Q: The target is a bacterial DUF448 domain-containing protein: MSMKRAVPVRLCIGCGGRDAQSRLLRFTVGAGGTLMPGSGNGRGGYLHPQRRCVQAFATARTRFVRSLGVVVSREMRERYATLLEHSATLLP

The starting nanobody, numbered sequentially, is: QVQLQESGGGLVQAGGSLRLSCAASGRTFSRYIMGWFRQAPGKEREFVAAVSGNGRVSYNADSVKGRFTISRDNAKNTVSLQMNSLKPEDTAVYYCAAFLVDYRRGGTKQYWGQGTQVTVSS

Predicted structure:
């Protein structure tokens, strides 16, 4: 199926809201469950660039985040959230 | 909008050490999350280490934990990777990467250096 002017809409894995992909931060999950910003090999997800969404993702129970299609430990999610918070990139 | 140039690669014997450096040109270096990745022949590029924009938070891939240390100097616009206790399995092209989270437009921009070869002989 061909879509001439589709606007990609993705789920924020933090708050559960849908939004245009252009308003969301993309991350990928690498070997060992390590999360990195941006595109890459493997599966990933999207987050609003807001503290509440990043923190909700970091503290979610494992089954709540199973939509990623891979297992990402709370420890790895918390490390990624902290990385973002120390990079002066999130809205309060 | 940032250009990255790695240096410090070379040939080293197993058990030895190397320090990689990555010079960044362009503005607002402290806003970038910096990382090191590597790619061995015939394998996919893999994550090695990352450090936050302000330099206070870093983490490494499990395969290099305890042996490699990432650091950055925001005054000099550089990021470094200290590699100790090197093994033949660490042989790869090492890439410096910069990630900018673009709040206004959303998404993440990423920039890559051209790589520096590290060869560890047994």
């Amino acid at each position: 199926m061909s879509m001439k002017r589709a606007v990609p809409v993705r789920l924020c894995i933090g708050c559960g809201g849908r939004d245009a992909q252009s308003r969301l931060l993309r991350f990928t999950v690498g070997a060992g469950g390590t999360l990195m910003p941006g595109s890459g090999n493997g599966r990933g997800g999207y987050l609003h660039p807001q503290r509440r969404c990043v923190q909700a993702f970091a503290t979610a129970r494992t089954r709540f985040v199973r939509s990623l299609g891979v297992v990402v430990s709370r420890e790895m999610r918390e490390r990624y959230a902290t990385l973002l918070e120390h990079s002066a990139t999130l809205l309060p | 909008q940032v250009q990255l140039q790695e240096s410090g690669g070379g040939l080293v014997q197993a058990g030895g050490s190397l320090r990689l450096s990555c010079a960044a040109s362009g503005r607002t270096f402290s806003r970038y999350i910096m990382g090191w990745f590597r790619q061995a022949p015939g394998k996919e590029r893999e994550f090695v280490a990352a450090v936050s924009g302000n330099g206070r938070v870093s983490y490494n891939a499990d395969s290099v934990k305890g042996r490699f240390t990432i650091s950055r100097d925001n005054a000099k616009n550089t990021v470094s990777l200290q590699m100790n206790s090197l093994k033949p399995e660490d042989t790869a092209v090492y890439y410096c990467a910069a990630f900018l989270v673009d709040y206004r437009r959303g998404g993440t921009k990423q920039y890559w250096g051209q790589g520096t070869q590290v060869t560890v002989s047994s």

A: All structures and effects on binding described here come from computational prediction, not measurement.

Q: What do R31S and S52R do to the nanobody?

A: R31 in CDR1 grazes target S87 and T89, and S52 in CDR2 rests against target H86. The mutant ranks far lower, with no reliable binding pose. Arginine may be too long for position 52, though the mutations are not separated.

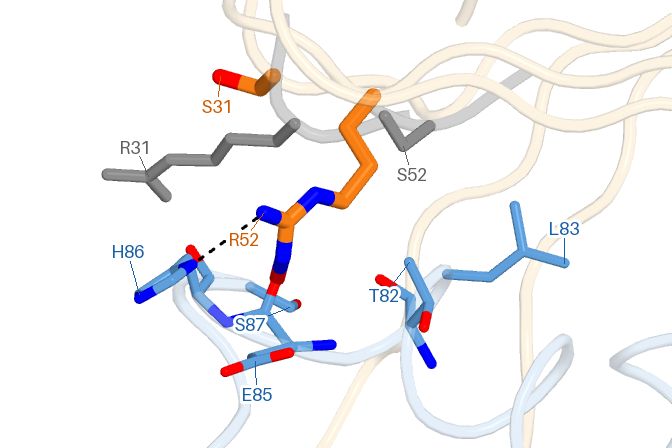
R31S and S52R near target H86 and S87, with old side chains gray, new ones orange and target residues blue. Each close-up shows one of several predicted models, with close polar atoms joined by dashes; only those that persist from model to model count as bonds in the text.

Q: How about G53S with T108V?

A: G53 in CDR2 hydrogen-bonds through its backbone to target S87, while T108 in CDR3 lies against target P37 and G38. Predicted affinity increases, and this becomes the baseline. S53 adds hydrogen bonds to the target backbone at H86 and S87, and V108 also reaches target L25. Either the added polar bonds or the better hydrophobic match could be responsible.

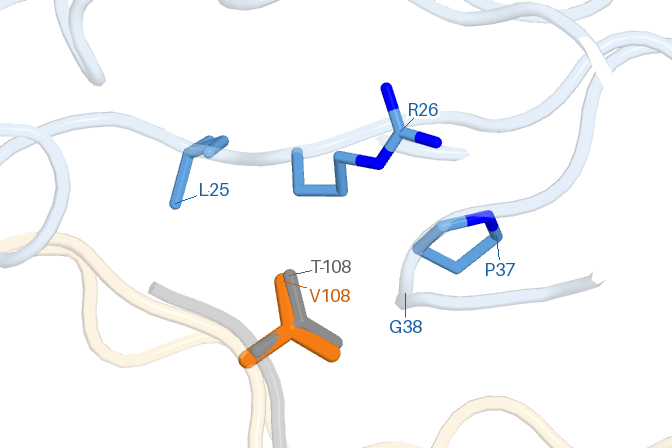
T108V beside target L25, P37 and G38.

Q: What if V51I, S52R, Y103R and G106S come together?

A: V51 skims target L83, S52 meets target H86, and G106 brushes target S22 through L25. Y103 contacts target L25, P49, A88 and L90 and hydrogen-bonds to the backbone of L84. Computed binding drops sharply, and no dependable pose emerges. S52R is again a suspect, as is putting a charge into the nonpolar surroundings of position 103.

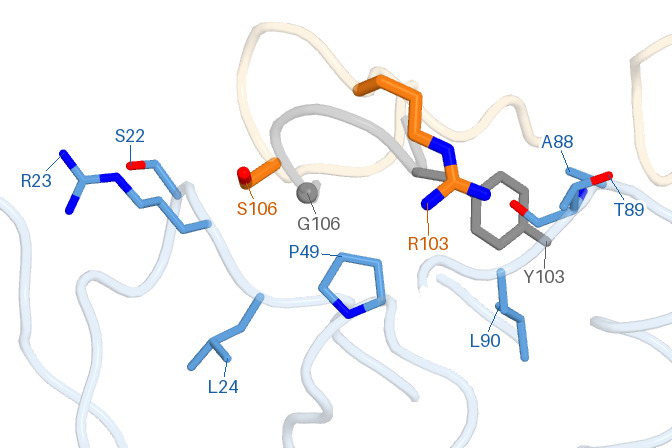
Y103R and G106S, overlaid on the baseline pose, near target S22, L24, P49 and L90.

Q: And Y59T with D102Y?

A: Y59 in CDR2 leans on target R79 and L83; D102 in CDR3 has no lasting contact. The ranking hardly moves, so the baseline stays. T59 only grazes target R79, and Y102 target L25. The ring at 59 seems dispensable, unless the mutations offset each other.

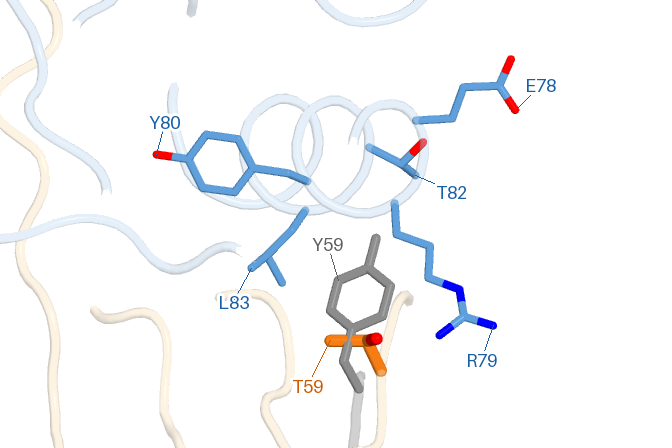
Y59T near target R79 and L83.

Q: What happens with S52L, N54L, F99V and G107Y?

A: S52 and N54 both touch target H86, N54 with hydrogen bonds. In CDR3, F99 covers target M36 and P37, and G107 bonds backbone to backbone with target L24. The combination is strongly disfavored by the calculation and cannot be placed confidently. Crowding or lost hydrogen bonds are plausible, but no single mutation can be blamed.

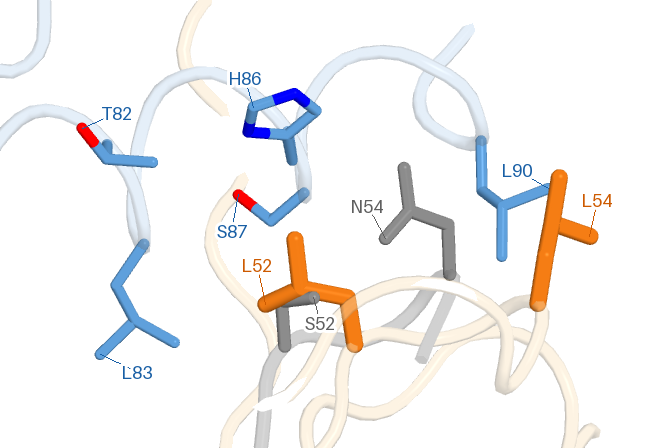
S52L and N54L around target H86 and S87.

Q: What about Y103P alone?

A: The tyrosine lies among target L25, P49, A88 and L90, bonding to the backbone of L84. This mutant ranks higher and is the new baseline. Proline keeps target P49 and L90 and picks up T89 and L91. A compact nonpolar ring may fit the target's C-terminal tail better, or usefully stiffen CDR3.

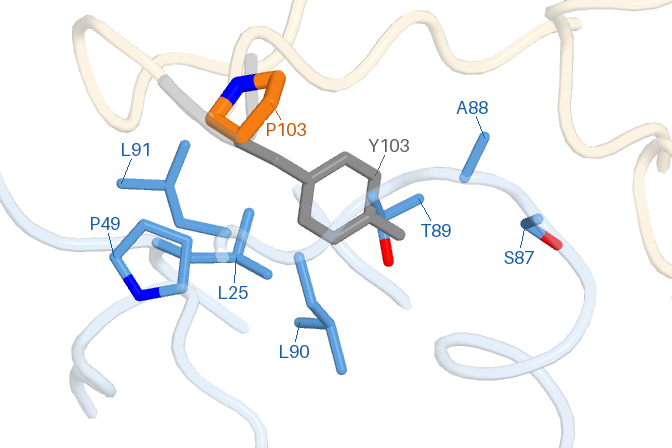
Y103P beside target P49, T89, L90 and L91.

Q: How do V51A and R104E fare?

A: V51 has only a glancing contact with target L83, as does R104 with target L91. Predicted affinity is essentially unchanged, and neither is kept. Both contacts remain faint, suggesting these side chains are peripheral enough to tolerate trimming or charge reversal.

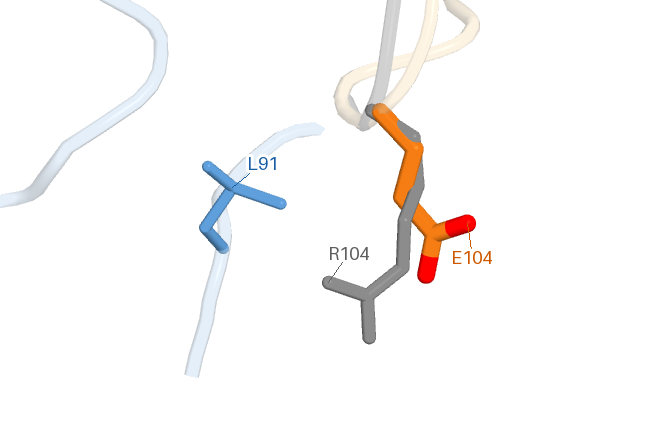
R104E near target L91.

Q: What comes of S52I with V101Q?

A: S52 adjoins target H86, and V101 in CDR3 nestles among target L25, P37 and T89. The pair is computed to be highly unfavorable, leaving the pose uncertain. Isoleucine may crowd position 52, and glutamine brings a polar amide to a largely hydrophobic patch.

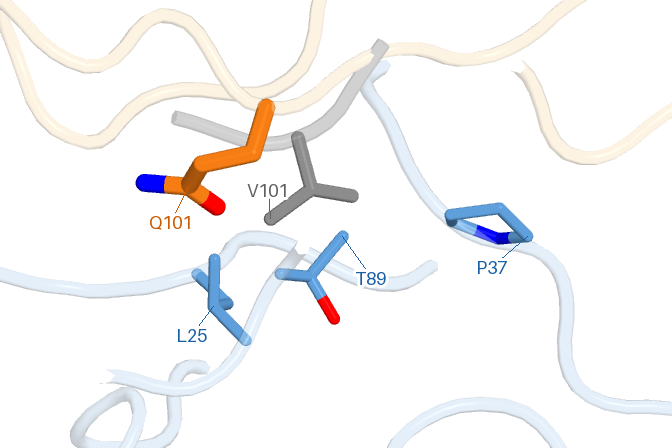
V101Q among target L25, P37 and T89.

Q: And R56A, P103T, R104T and Q110Y together?

A: R56 in CDR2 touches target H86, P103 contacts target P49 and T89 through L91, and R104 skims target L91. Q110 in CDR3 meets target G38 and hydrogen-bonds to the backbone of S39. Computed binding goes down. A56 retains its contact and T104 has none. T103 bonds to the backbone of target T89 but gives up L90 and L91, while Y110 loses the glutamine's hydrogen bond. Either loss might explain the decline.

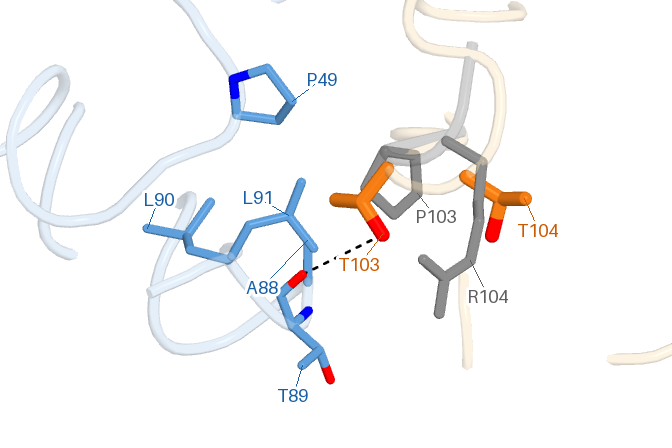
P103T and R104T near target P49 and T89 through L91.

Q: What does S52R do alongside F99E?

A: S52 sits against target H86, and F99 against target M36 and P37. Predicted affinity decreases steeply, with no trustworthy pose. Besides the bulk at 52, a carboxylate is probably a poor partner for methionine and proline.

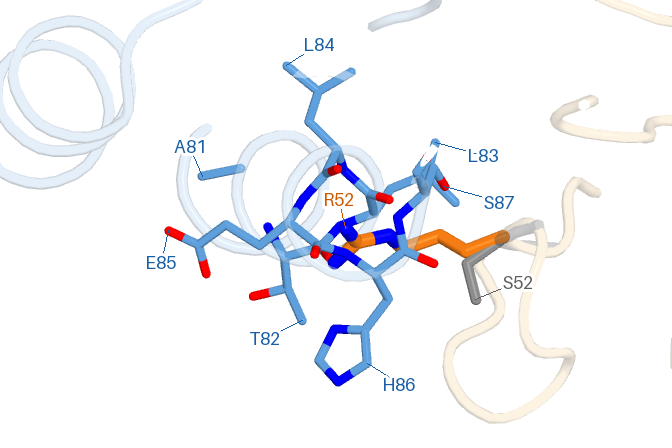
S52R, overlaid on the baseline pose, near target L83, H86 and S87.

Q: What about A50W alone?

A: A50 in CDR2 touches target M36 and L83. The mutant ranks about level with the baseline, which stays. Tryptophan adds target P37, but binder F47 loses target M36, and binder Y59 loses target T34 and L35. Gains and losses may cancel.

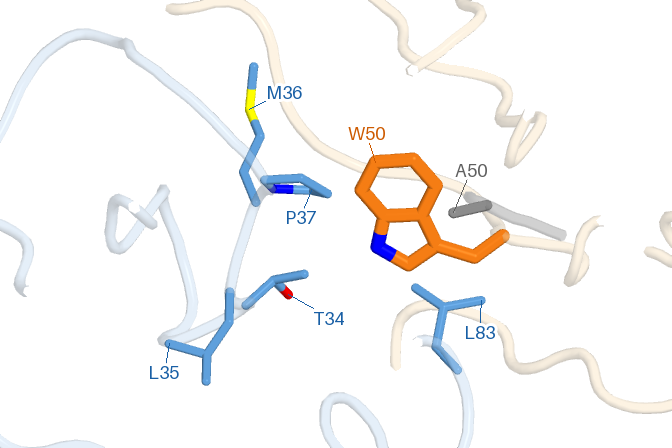
A50W among target M36, P37 and L83.

Q: How does N54L with Y59K compare?

A: N54 hydrogen-bonds to target H86. Y59 contacts target T34, M76, R79 and L83 and bonds to the backbone of L35. The calculation heavily disfavors this mutant. L54 touches target H86 and S87 without hydrogen bonding, and K59 exchanges the tyrosine's contacts for a salt bridge to target E75. Since an earlier mutant tolerates losing Y59, N54L is a likely contributor, though lysine near target R79 could also hurt.

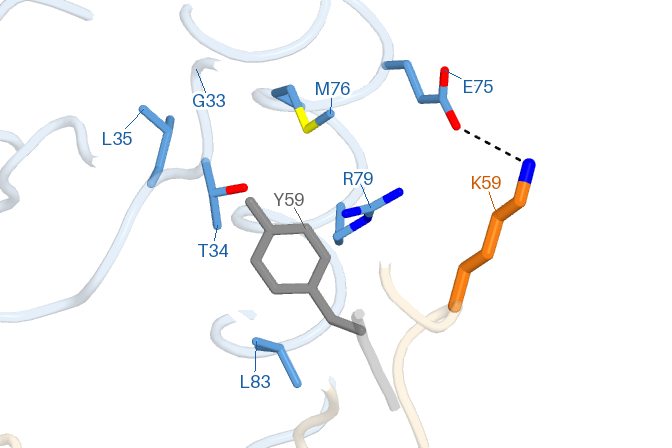
Y59K near target E75, R79 and L83.

Q: What about A50W, V101I, P103I and G106T?

A: On the target, A50 meets M36 and L83; V101 meets L25, P37 and T89; P103 meets P49 and T89 through L91; and G106 brushes S22 and L24. Computed binding goes up, and all four enter the baseline. W50 contacts target L35 and L83, I101 reaches target L84 and A88, and I103 touches target P49, A88 and L91. T106 settles against target S22 through L25 and P49. Fuller CDR3 packing is a plausible cause, since A50W alone is neutral, but no mutation can take individual credit.

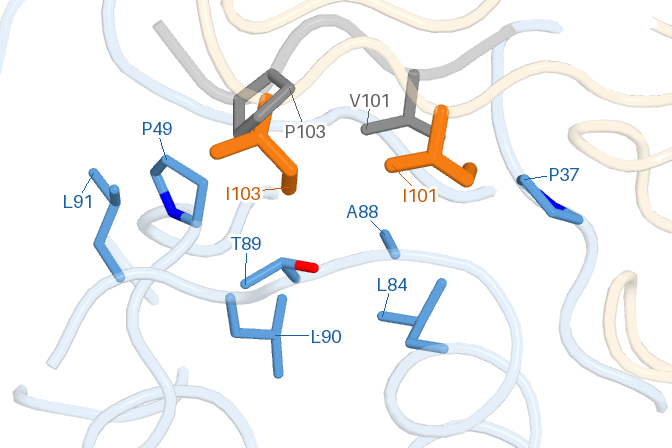
V101I and P103I near target P37, P49, L84, A88 and L91.

Q: What follows from I33F with R105N?

A: I33 in CDR1 fits against target L83 and S87; R105 in CDR3 grazes target S22. This mutant ranks much lower. N105 stays marginal, while F33 extends to target M36 and P37. Binder W50, F99 and I101 lose target L35, P37 and L84 respectively, so the ring may be displacing its neighbors.

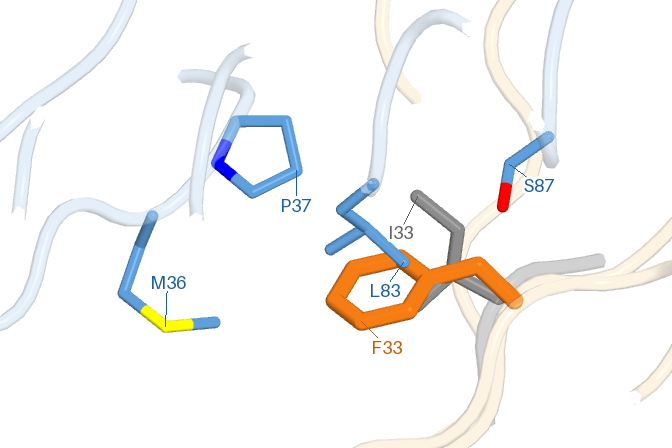
I33F among target M36, P37, L83 and S87.

Q: And I33Y alone?

A: It replaces the same isoleucine beside target L83 and S87. Predicted affinity decreases markedly. Tyrosine adds target P37, but binder W50 loses target L35 and binder N54 loosens its hold on target H86. An aromatic ring appears too bulky here, even when it touches more of the target.

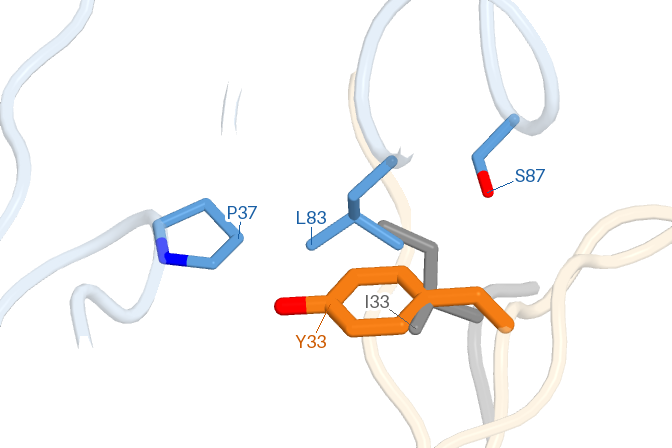
I33Y beside target P37, L83 and S87.

Q: What does S52H do by itself?

A: The serine sits next to target H86. The mutation is computed to be very unfavorable. Histidine still touches H86, but binder S53 loses its hydrogen bonds to target H86 and S87. Extra bulk probably pushes CDR2 off the helix, consistent with every mutant that enlarges position 52.

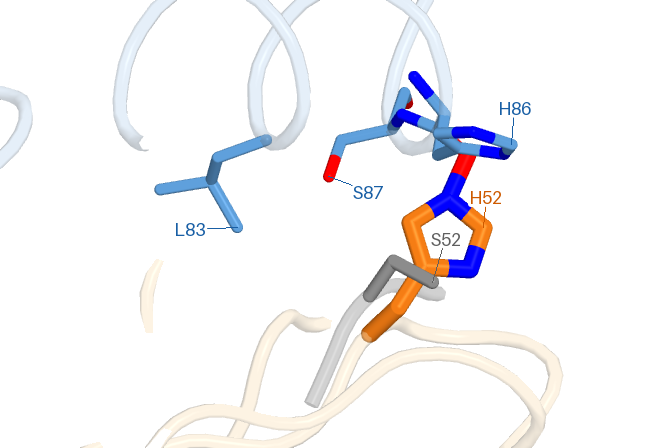
S52H near target L83, H86 and S87.

Q: And N54V?

A: N54 lies against target H86, hydrogen-bonding to both its backbone and side chain. The mutant ranks lower. Valine makes no steady contact, presumably because it cannot replace the amide's hydrogen bonds, a limitation leucine shares.

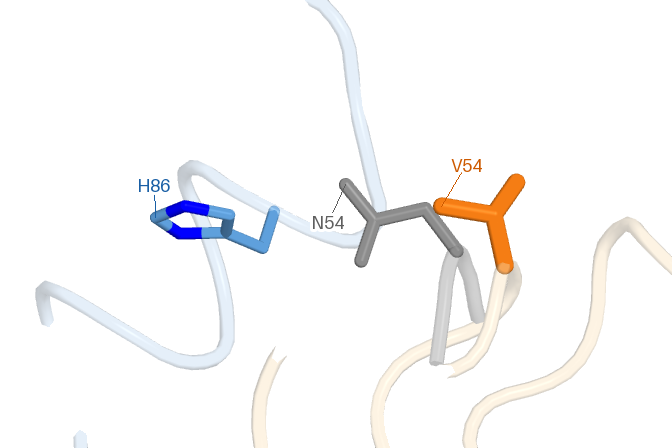
N54V beside target H86.

Q: Which design ranks highest overall?

A: The one carrying A50W, G53S, V101I, Y103I, G106T and T108V ranks far above the start, with a confidently predicted interface: QVQLQESGGGLVQAGGSLRLSCAASGRTFSRYIMGWFRQAPGKEREFVAWVSSNGRVSYNADSVKGRFTISRDNAKNTVSLQMNSLKPEDTAVYYCAAFLIDIRRTGVKQYWGQGTQVTVSS

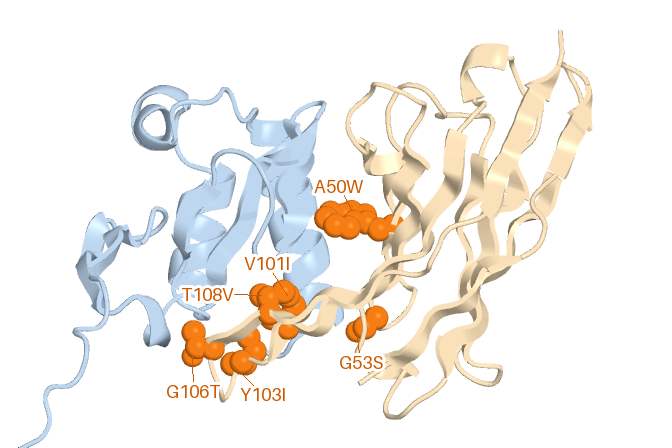
The final complex, with the target pale blue, the binder pale orange and side chains that differ from the start as orange spheres.

Q: What does this target want from a binder?

A: The predictions favor small and polar CDR2 residues around target H86 and S87: serine at 52, with S53 and N54 supplying hydrogen bonds. Beside target L83, they prefer isoleucine at 33 to an aromatic ring.

In CDR3, they favor mostly nonpolar packing, although these positions are largely changed in groups. F99 covers target M36 and P37, while I101 and V108 meet P37 and its surroundings. Proline or isoleucine at 103 meets target P49 and L91, T106 lies along target S22 through L25, and Q110 bonds to the target backbone. Binder positions 51 and 104 look permissive.

The clearest things to avoid, by these predictions, are bulk at 52, aromatics at 33 and aliphatic replacements for N54. Charged or polar residues at 99, 101 and 103 are also doubtful, though never tried alone.